The target is a DUF1857 family protein from Pseudomonadota, possibly a single domain of it, and the binder is a 76-residue minibinder.

Target sequence: MALKEVFQHSIALSDIDPELTGVTRKQVWDALKTAYLNRHEYLDFFLDSKPLKSETVGEKEKIDLEIKLSGQNGGQTIVEHHELDPEKSITTTIDATAAGAESQLRIVLEEASEGYALSFTYSQNLDETQPEPSPEEKEYRQFLYRAWAWKDGEVCKAIAAQLDKDTSVASVQ

Starting binder sequence: DEYLIKVTKRGGRYTYKVIRVDDDGNETVIFRKDNLTYEEVEERLKEVFPSAFVSFFDDDDDEDVTFVFPVFPEDN

A model of the two together, with the target as the first chain:
């Protein structure tokens, strides 16, 4: 059983904020890490997140985040497994459940013609024995890709906002 | 285009719909599942918002709930 890529797209930060100039790879990486690990601050569907475990293996950082949700039965939690390769990538895995297959999001920080871009690669461990999806299920999957791309745009907006704060503070000092 | 997710709770069972709204306001149901359990609705919503859960369904009343999904800048 292996994860298979189901959707990939890229967002150039210059498309989000054309005024972002002169930022370094490290500045973008720090903003990405902050924005992505704190999605509860700007995505309305997250109630809270907290680190369960953080360790460094070689140059990579592994972070398990507990995402707290409210709901029936007194609320639920989901655990995300993040592997951070500094200034390069974040790989997030959500384990398989009884109702859902293992899934992965890989975010790669890339150079672009004007600054930096982020590529987002979604992979799922799909059951190959399932029959071909109905046309209705295929259309629903296209809706999912649009929704995922929208959410990734919100992360990029948060990155741009963090970069504005970081560069403004630096210039004052 | 804009998308809506409408969830209807009736007698402990759920109907899950995804609706596309064009620029003229015409609605088209592009996806519908009836008679879902709470857990089945939760899994569908988690597909849309990974690592998230919508707490609105914690109430014990029958009701209709609509989530409005924002218009994406790139729809090509």

The site follows a target helix from the acidic E136 and E137, through Y140, F143 and L144, to R146, A147, W148 and W150. Beside it lie target loops around F45, G71 and A99 and a strand bearing I78 and E80. All structures and outcomes here are computed predictions, and none has been checked by experiment. Each mutant is built on, and compared with, the best design up to that point, called the template.

F49I/S55K alters the loop after the binder's helix, where F49 rests against target F45 and S55 grazes target S70 and G71. With these swaps, the predicted hold of the binder on the target is about the same, and the template stays. I49 only brushes target L69 and K55 finds no lasting partner. New contacts elsewhere, binder E43 with target G100 and binder F56 with target Q72, may offset the lost ring.

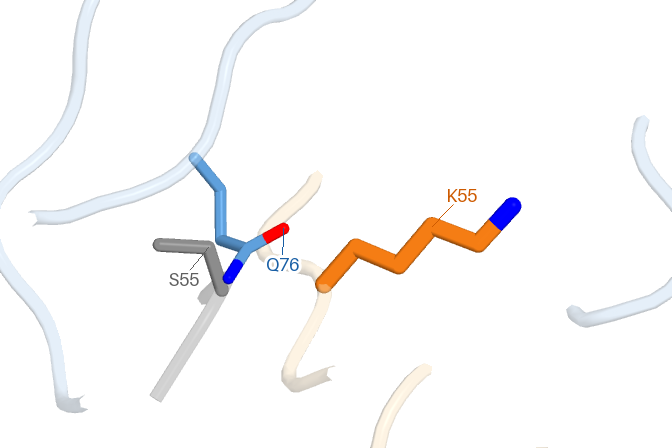
S55K near target Q76, with the old side chain in gray, the new one in orange and the target in blue. Only one of the repeated predictions is pictured each time, with dashes for its possible hydrogen bonds; the text follows the consensus of the predictions, so the two can differ.

F53Y/P73K changes loop residue F53, which skims target L69, S70 and G71, and P73 in strand 4, which has no stable contact. Carrying both, the binder is expected to attach more firmly, and this mutant becomes the template. Y53 lies against target I78, K73 forms a backbone hydrogen bond with target W150, and binder V71 and F72 reach target F143, although the salt bridge from binder R20 to target E139 goes. Better seating of either the loop or the strand could account for the gain.

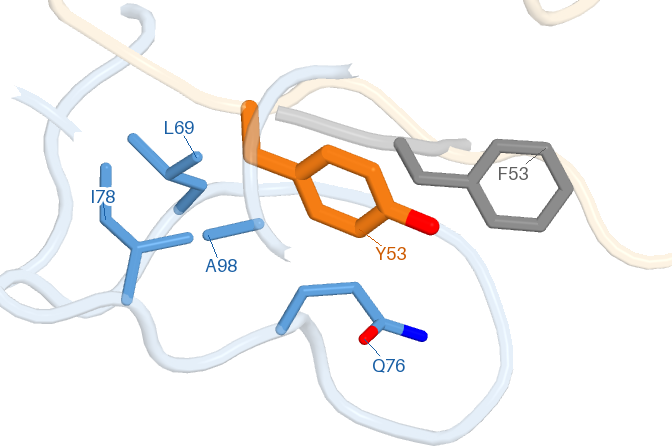
F53Y among target L69, Q76, I78 and A98.

F56Y adds a hydroxyl to a binder loop residue with no persistent target contact. Judged against the template, its modelled hold is neither firmer nor looser, so it is not adopted. Y56 just reaches target Q72, probably too lightly to matter.

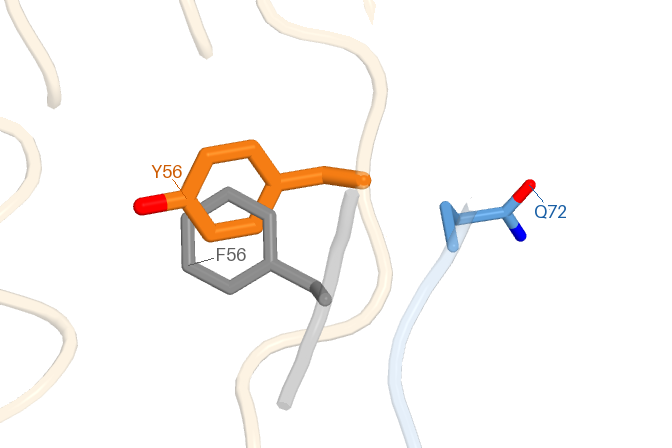
F56Y beside target Q72.

Y16F/Y53N replaces Y16 in strand 2, which lies against and hydrogen-bonds to target Y140, and Y53, which contacts target I78. Adding these swaps should make binding weaker, and they are dropped. F16 keeps the ring contact but loses the hydrogen bond, while N53 leaves target I78 and only skirts L69, S70, G71 and Q76. Either loss could be responsible.

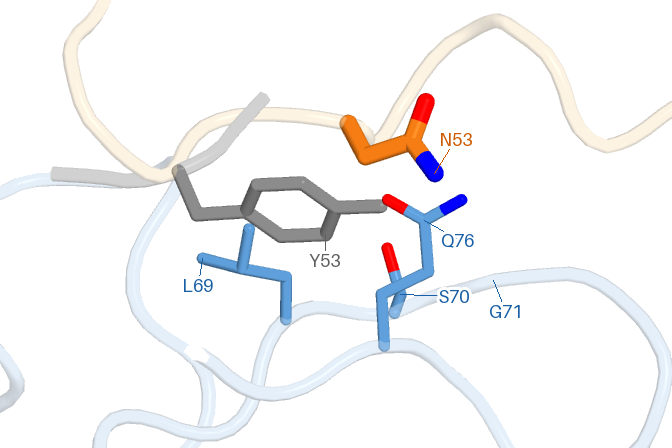
Y53N with target L69, S70, G71 and Q76.

V65D puts an acid in strand 4, where the valine makes no sustained contact with the target. The computed binding call is no change, and the template keeps V65. D65 has no partner either, which likely explains the indifference.

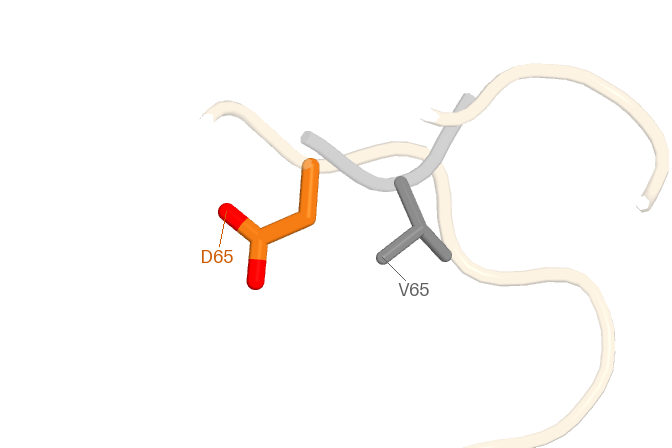
V65D, with no target residue near enough to draw.

Y3E/F56Y pairs the earlier loop swap with a change at Y3 in strand 1, which leans on target F143 and hydrogen-bonds to target R146; F56 has no regular partner. The pair is predicted to favor binding and becomes the template. E3 stays against F143 and forms a salt bridge with R146. The binder shifts, bringing Y56 onto target G71 and F49 onto target A147 and W150, though also placing binder R20 near the like-charged R146. Since F56Y alone makes no difference, the new charge pairing is the likelier cause, perhaps with help from Y56 in the shifted position.

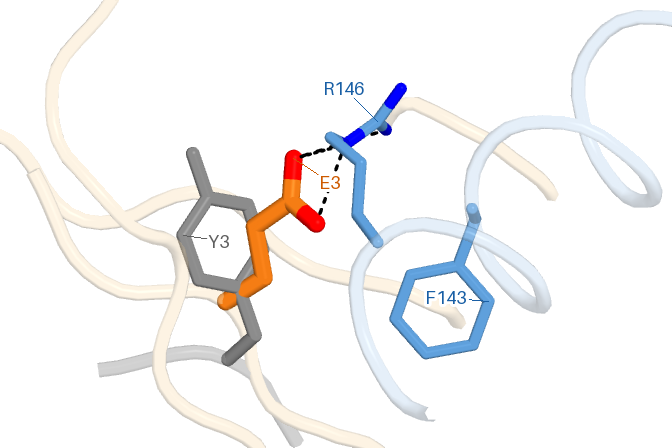
Y3E next to target F143 and R146.

F31H changes a strand 3 ring that lies across target E136, E137 and Y140. With F31H, the modelled hold loosens sharply, and F31 is retained. H31 touches only Y140, and binder K33 and R44 lose their salt bridges to target E137. The larger, nonpolar phenyl ring appears to seat this end of the target helix so that the neighboring charges can pair.

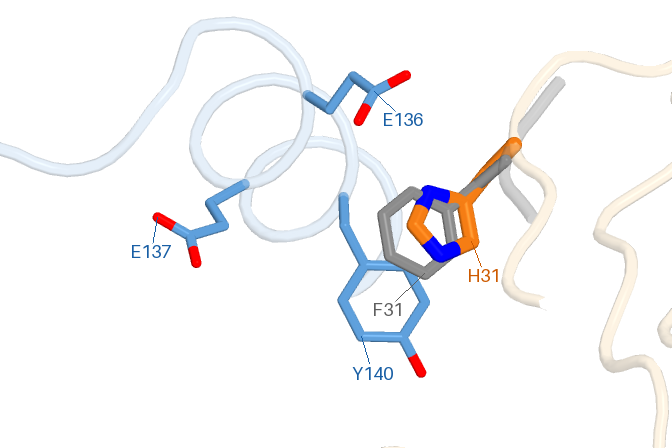
F31H with target E136, E137 and Y140.

E3K/E43Q reverses the charge of E3, the partner of target R146, and neutralizes E43 in the binder's helix, which lightly touches target A99. Carrying these swaps, the binder is predicted to attach less firmly, so neither is kept. K3 still meets target F143 but sets a positive charge beside R146. Q43 gains a hydrogen bond to the backbone of A99, while binder F49 leaves target A147 and W150. Repulsion at position 3 is a plausible cause, though the swaps are not tested apart.

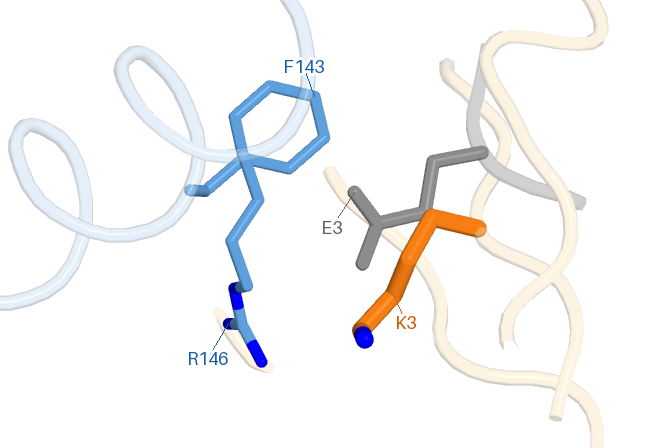
E3K next to target F143 and R146.

Y16L removes the ring and hydroxyl with which binder Y16 engages target Y140. Against the template, this mutant's predicted hold is looser, and Y16 stays. L16 scarcely reaches Y140, and binder F49 comes away from target A147, W150 and K151. Leucine is probably too short for the position, and it cannot supply the hydrogen bond.

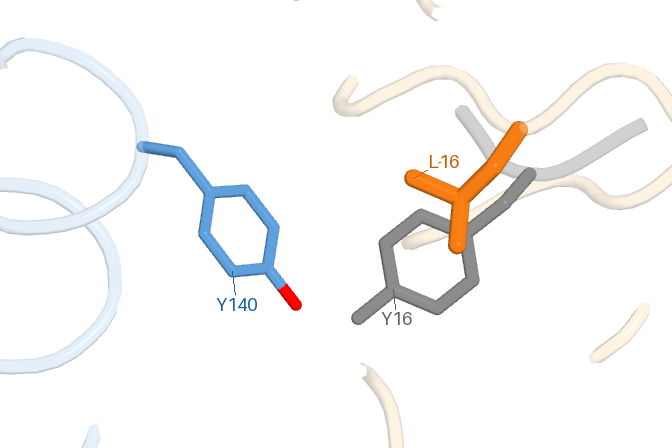
Y16L beside target Y140.

E47Y enlarges a binder helix residue that rests on target L144 and makes a backbone hydrogen bond with target W148. Adding it is expected to weaken binding, and the template is unchanged. Y47 keeps the backbone bond but sits against target Q124 instead of L144. The binder moves, with F49 leaving target A147 and W150 and F69 leaving target F45, which suggests that the ring fits only at the expense of nearby packing.

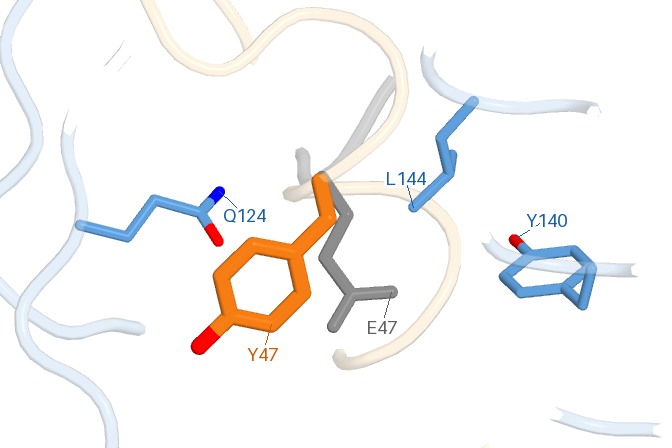
E47Y among target Q124, Y140 and L144.

Y38E/P50L changes Y38 in the binder's helix, which has no stable contact in this template, and loop residue P50, which sits against target I94. The predicted binding call is a large loss, and the pair is discarded. The mutant cannot be placed reliably on the target, so contacts offer no explanation. Proline may shape the loop, but its role cannot be separated from that of the new acid.

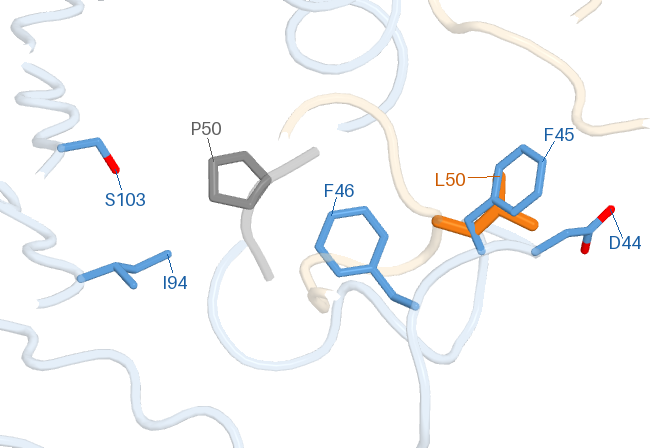
P50L with target D44, F45, F46, I94 and S103.

S51K/V71W replaces loop residue S51, hydrogen-bonded to target E80, and V71 in strand 4, which contacts target F143 and A147. These swaps are computed to disfavor binding and are not kept. K51 finds no steady partner, despite the opposite charge on E80. W71 spreads further, onto target R146 and W150, but the binder shifts and its F49 loses target A147, W150 and K151. The tryptophan may compete with F49 for that surface, and the missing serine bond may also count.

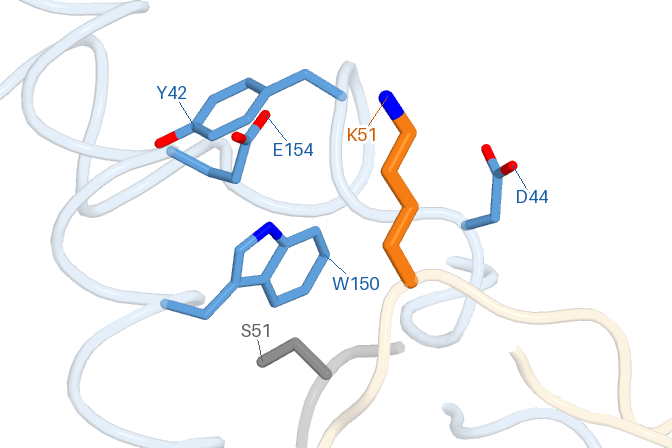
S51K with target Y42, D44, W150 and E154.

R44E reverses the charge of a binder helix residue that forms a salt bridge with target E137, lies along target Y140 and shares a backbone hydrogen bond with it. With R44E, the predicted hold loosens greatly, so R44 stays. No dependable bound arrangement emerges. An acid facing E137 would presumably turn attraction into repulsion.

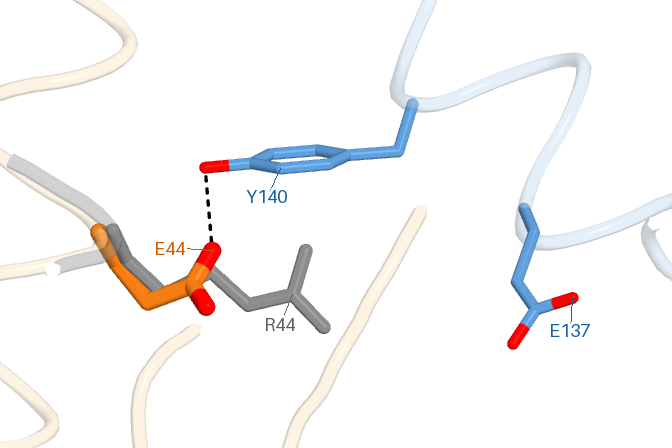
R44E near target E137 and Y140.

Y56S shrinks the binder loop residue that covers target G71. Carrying it, the binder is expected to attach less firmly, and the template keeps Y56. S56 only grazes G71, while binder F49 loses target A147 and K151 and binder F69 loses target F45. Given that phenylalanine and tyrosine fare alike in the earlier comparison, the ring probably matters more than the hydroxyl.

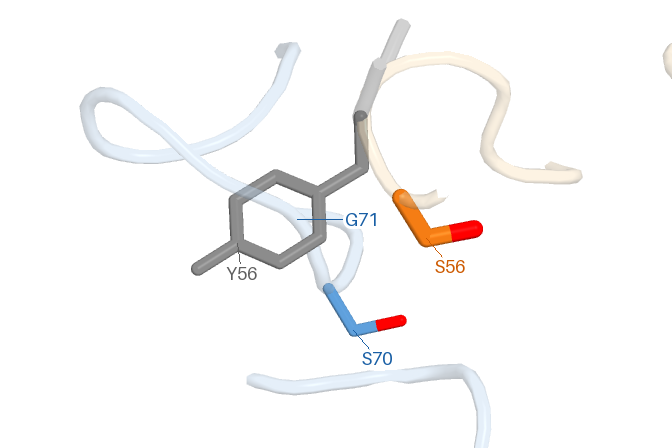
Y56S beside target S70 and G71.

F31M/P70A exchanges the ring over target E136, E137 and Y140 for a flexible chain, and replaces P70 in strand 4, which touches target F45. Judged against the template, the computed hold is far looser, and both swaps are dropped. The placement is too uncertain for contacts to be read. The result agrees with a need for phenylalanine at position 31, although P70A may contribute.

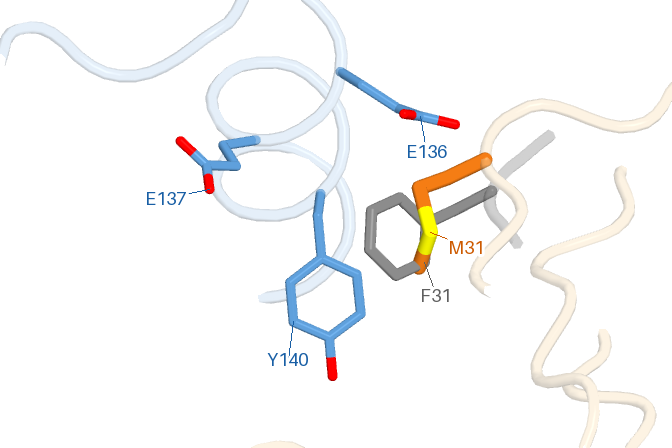
F31M with target E136, E137 and Y140.

Y16Q/F72L removes the tyrosine bonded to target Y140 and the strand 4 ring that rests on target W150. Adding the pair should make binding much weaker in the model, and it is not adopted. L72 still contacts W150, but Q16 hardly meets Y140. Binder K33 loses its salt bridge to target E137, and binder F49 leaves target A147 and W150. The damage at position 16 resembles that from Y16L, but the share due to F72L is unknown.

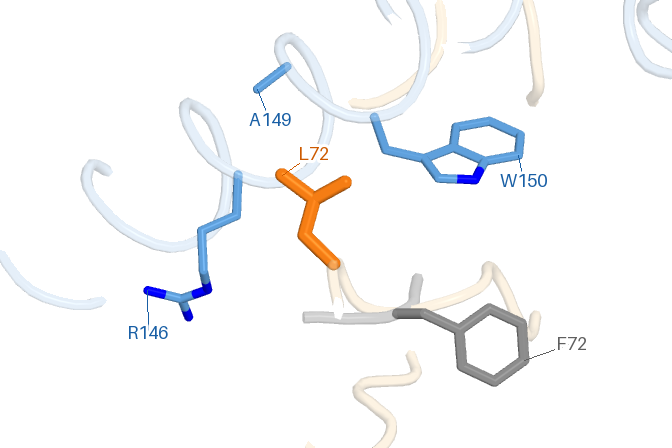
F72L near target R146, A149 and W150.

K46F puts an aromatic ring on the binder's helix in place of a lysine with no lasting target contact. The predicted binding call is a gain, and this mutant becomes the template. The new phenylalanine settles against target I78, A99 and G100, and binder Y38 meets target Q72. The ring seems to cover an underused nonpolar patch without displacing existing contacts.

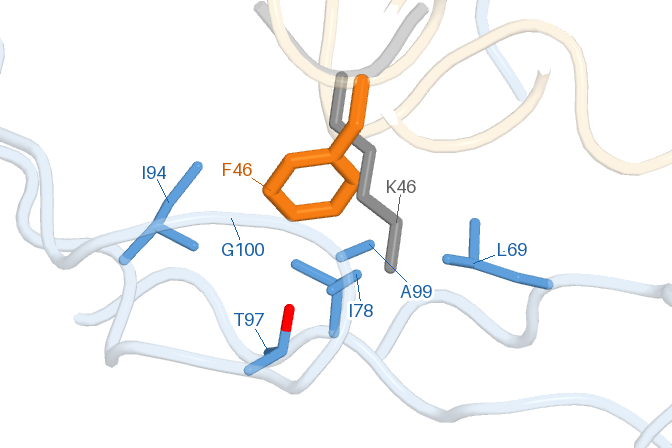
K46F among target L69, I78, I94, T97, A99 and G100.

F31V/S55G trims F31, which spans target E136, E137 and Y140, and loop residue S55, which brushes target S70. The pair is predicted to disfavor binding strongly and is not kept. G55 brushes S70 much as serine does. V31 contacts target E139 and Y140, but binder K33 and R44 lose their salt bridges to target E137, and R44 no longer lies along Y140. The resemblance to F31H points to position 31, though added loop flexibility from glycine cannot be excluded.

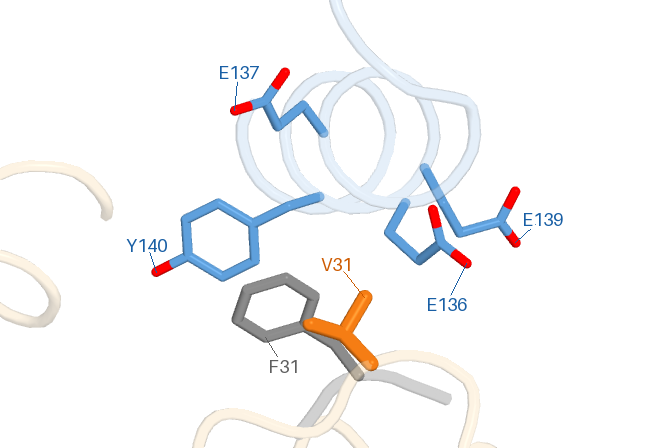
F31V with target E136, E137, E139 and Y140.

The best design overall carries Y3E/K46F/F53Y/F56Y/P73K. It is predicted to bind far better than the starting binder, and its interface is modelled with confidence.

Final binder sequence: DEELIKVTKRGGRYTYKVIRVDDDGNETVIFRKDNLTYEEVEERLFEVFPSAYVSYFDDDDDEDVTFVFPVFKEDN

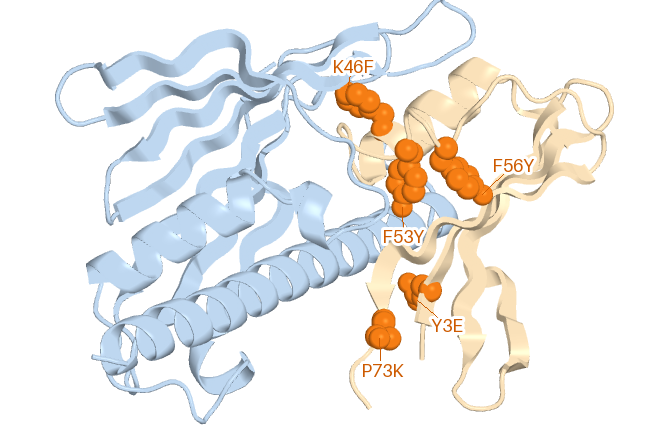
The final complex, with the target in pale blue, the binder in pale orange and the side chains that differ from the start as orange spheres.

The predictions favor a binder that matches the charges at each end of the target helix and covers the aromatic surface between them. At the acidic end, that means phenylalanine at binder position 31, positive side chains at 33 and 44 facing target E137, and tyrosine at 16 to offer target Y140 both a ring and a hydrogen bond. Near target R146, they favor an acid at binder position 3.

Beside the helix, the favored design has an aromatic ring at binder position 46 over target I78, A99 and G100, and keeps a ring at 56. Binder F49 nestles among target F45, F46, A147, W148, W150 and K151, and many poorer mutants lose part of that packing, although position 49 is never swapped alone. Binder P50, S51 and Y53 also look worth keeping, on the evidence of paired swaps only. The predictions argue against like charges facing target E137 or R146, smaller or nonaromatic replacements at binder positions 16 and 31, and added bulk at 47, and possibly 71, that moves the binder off its existing contacts.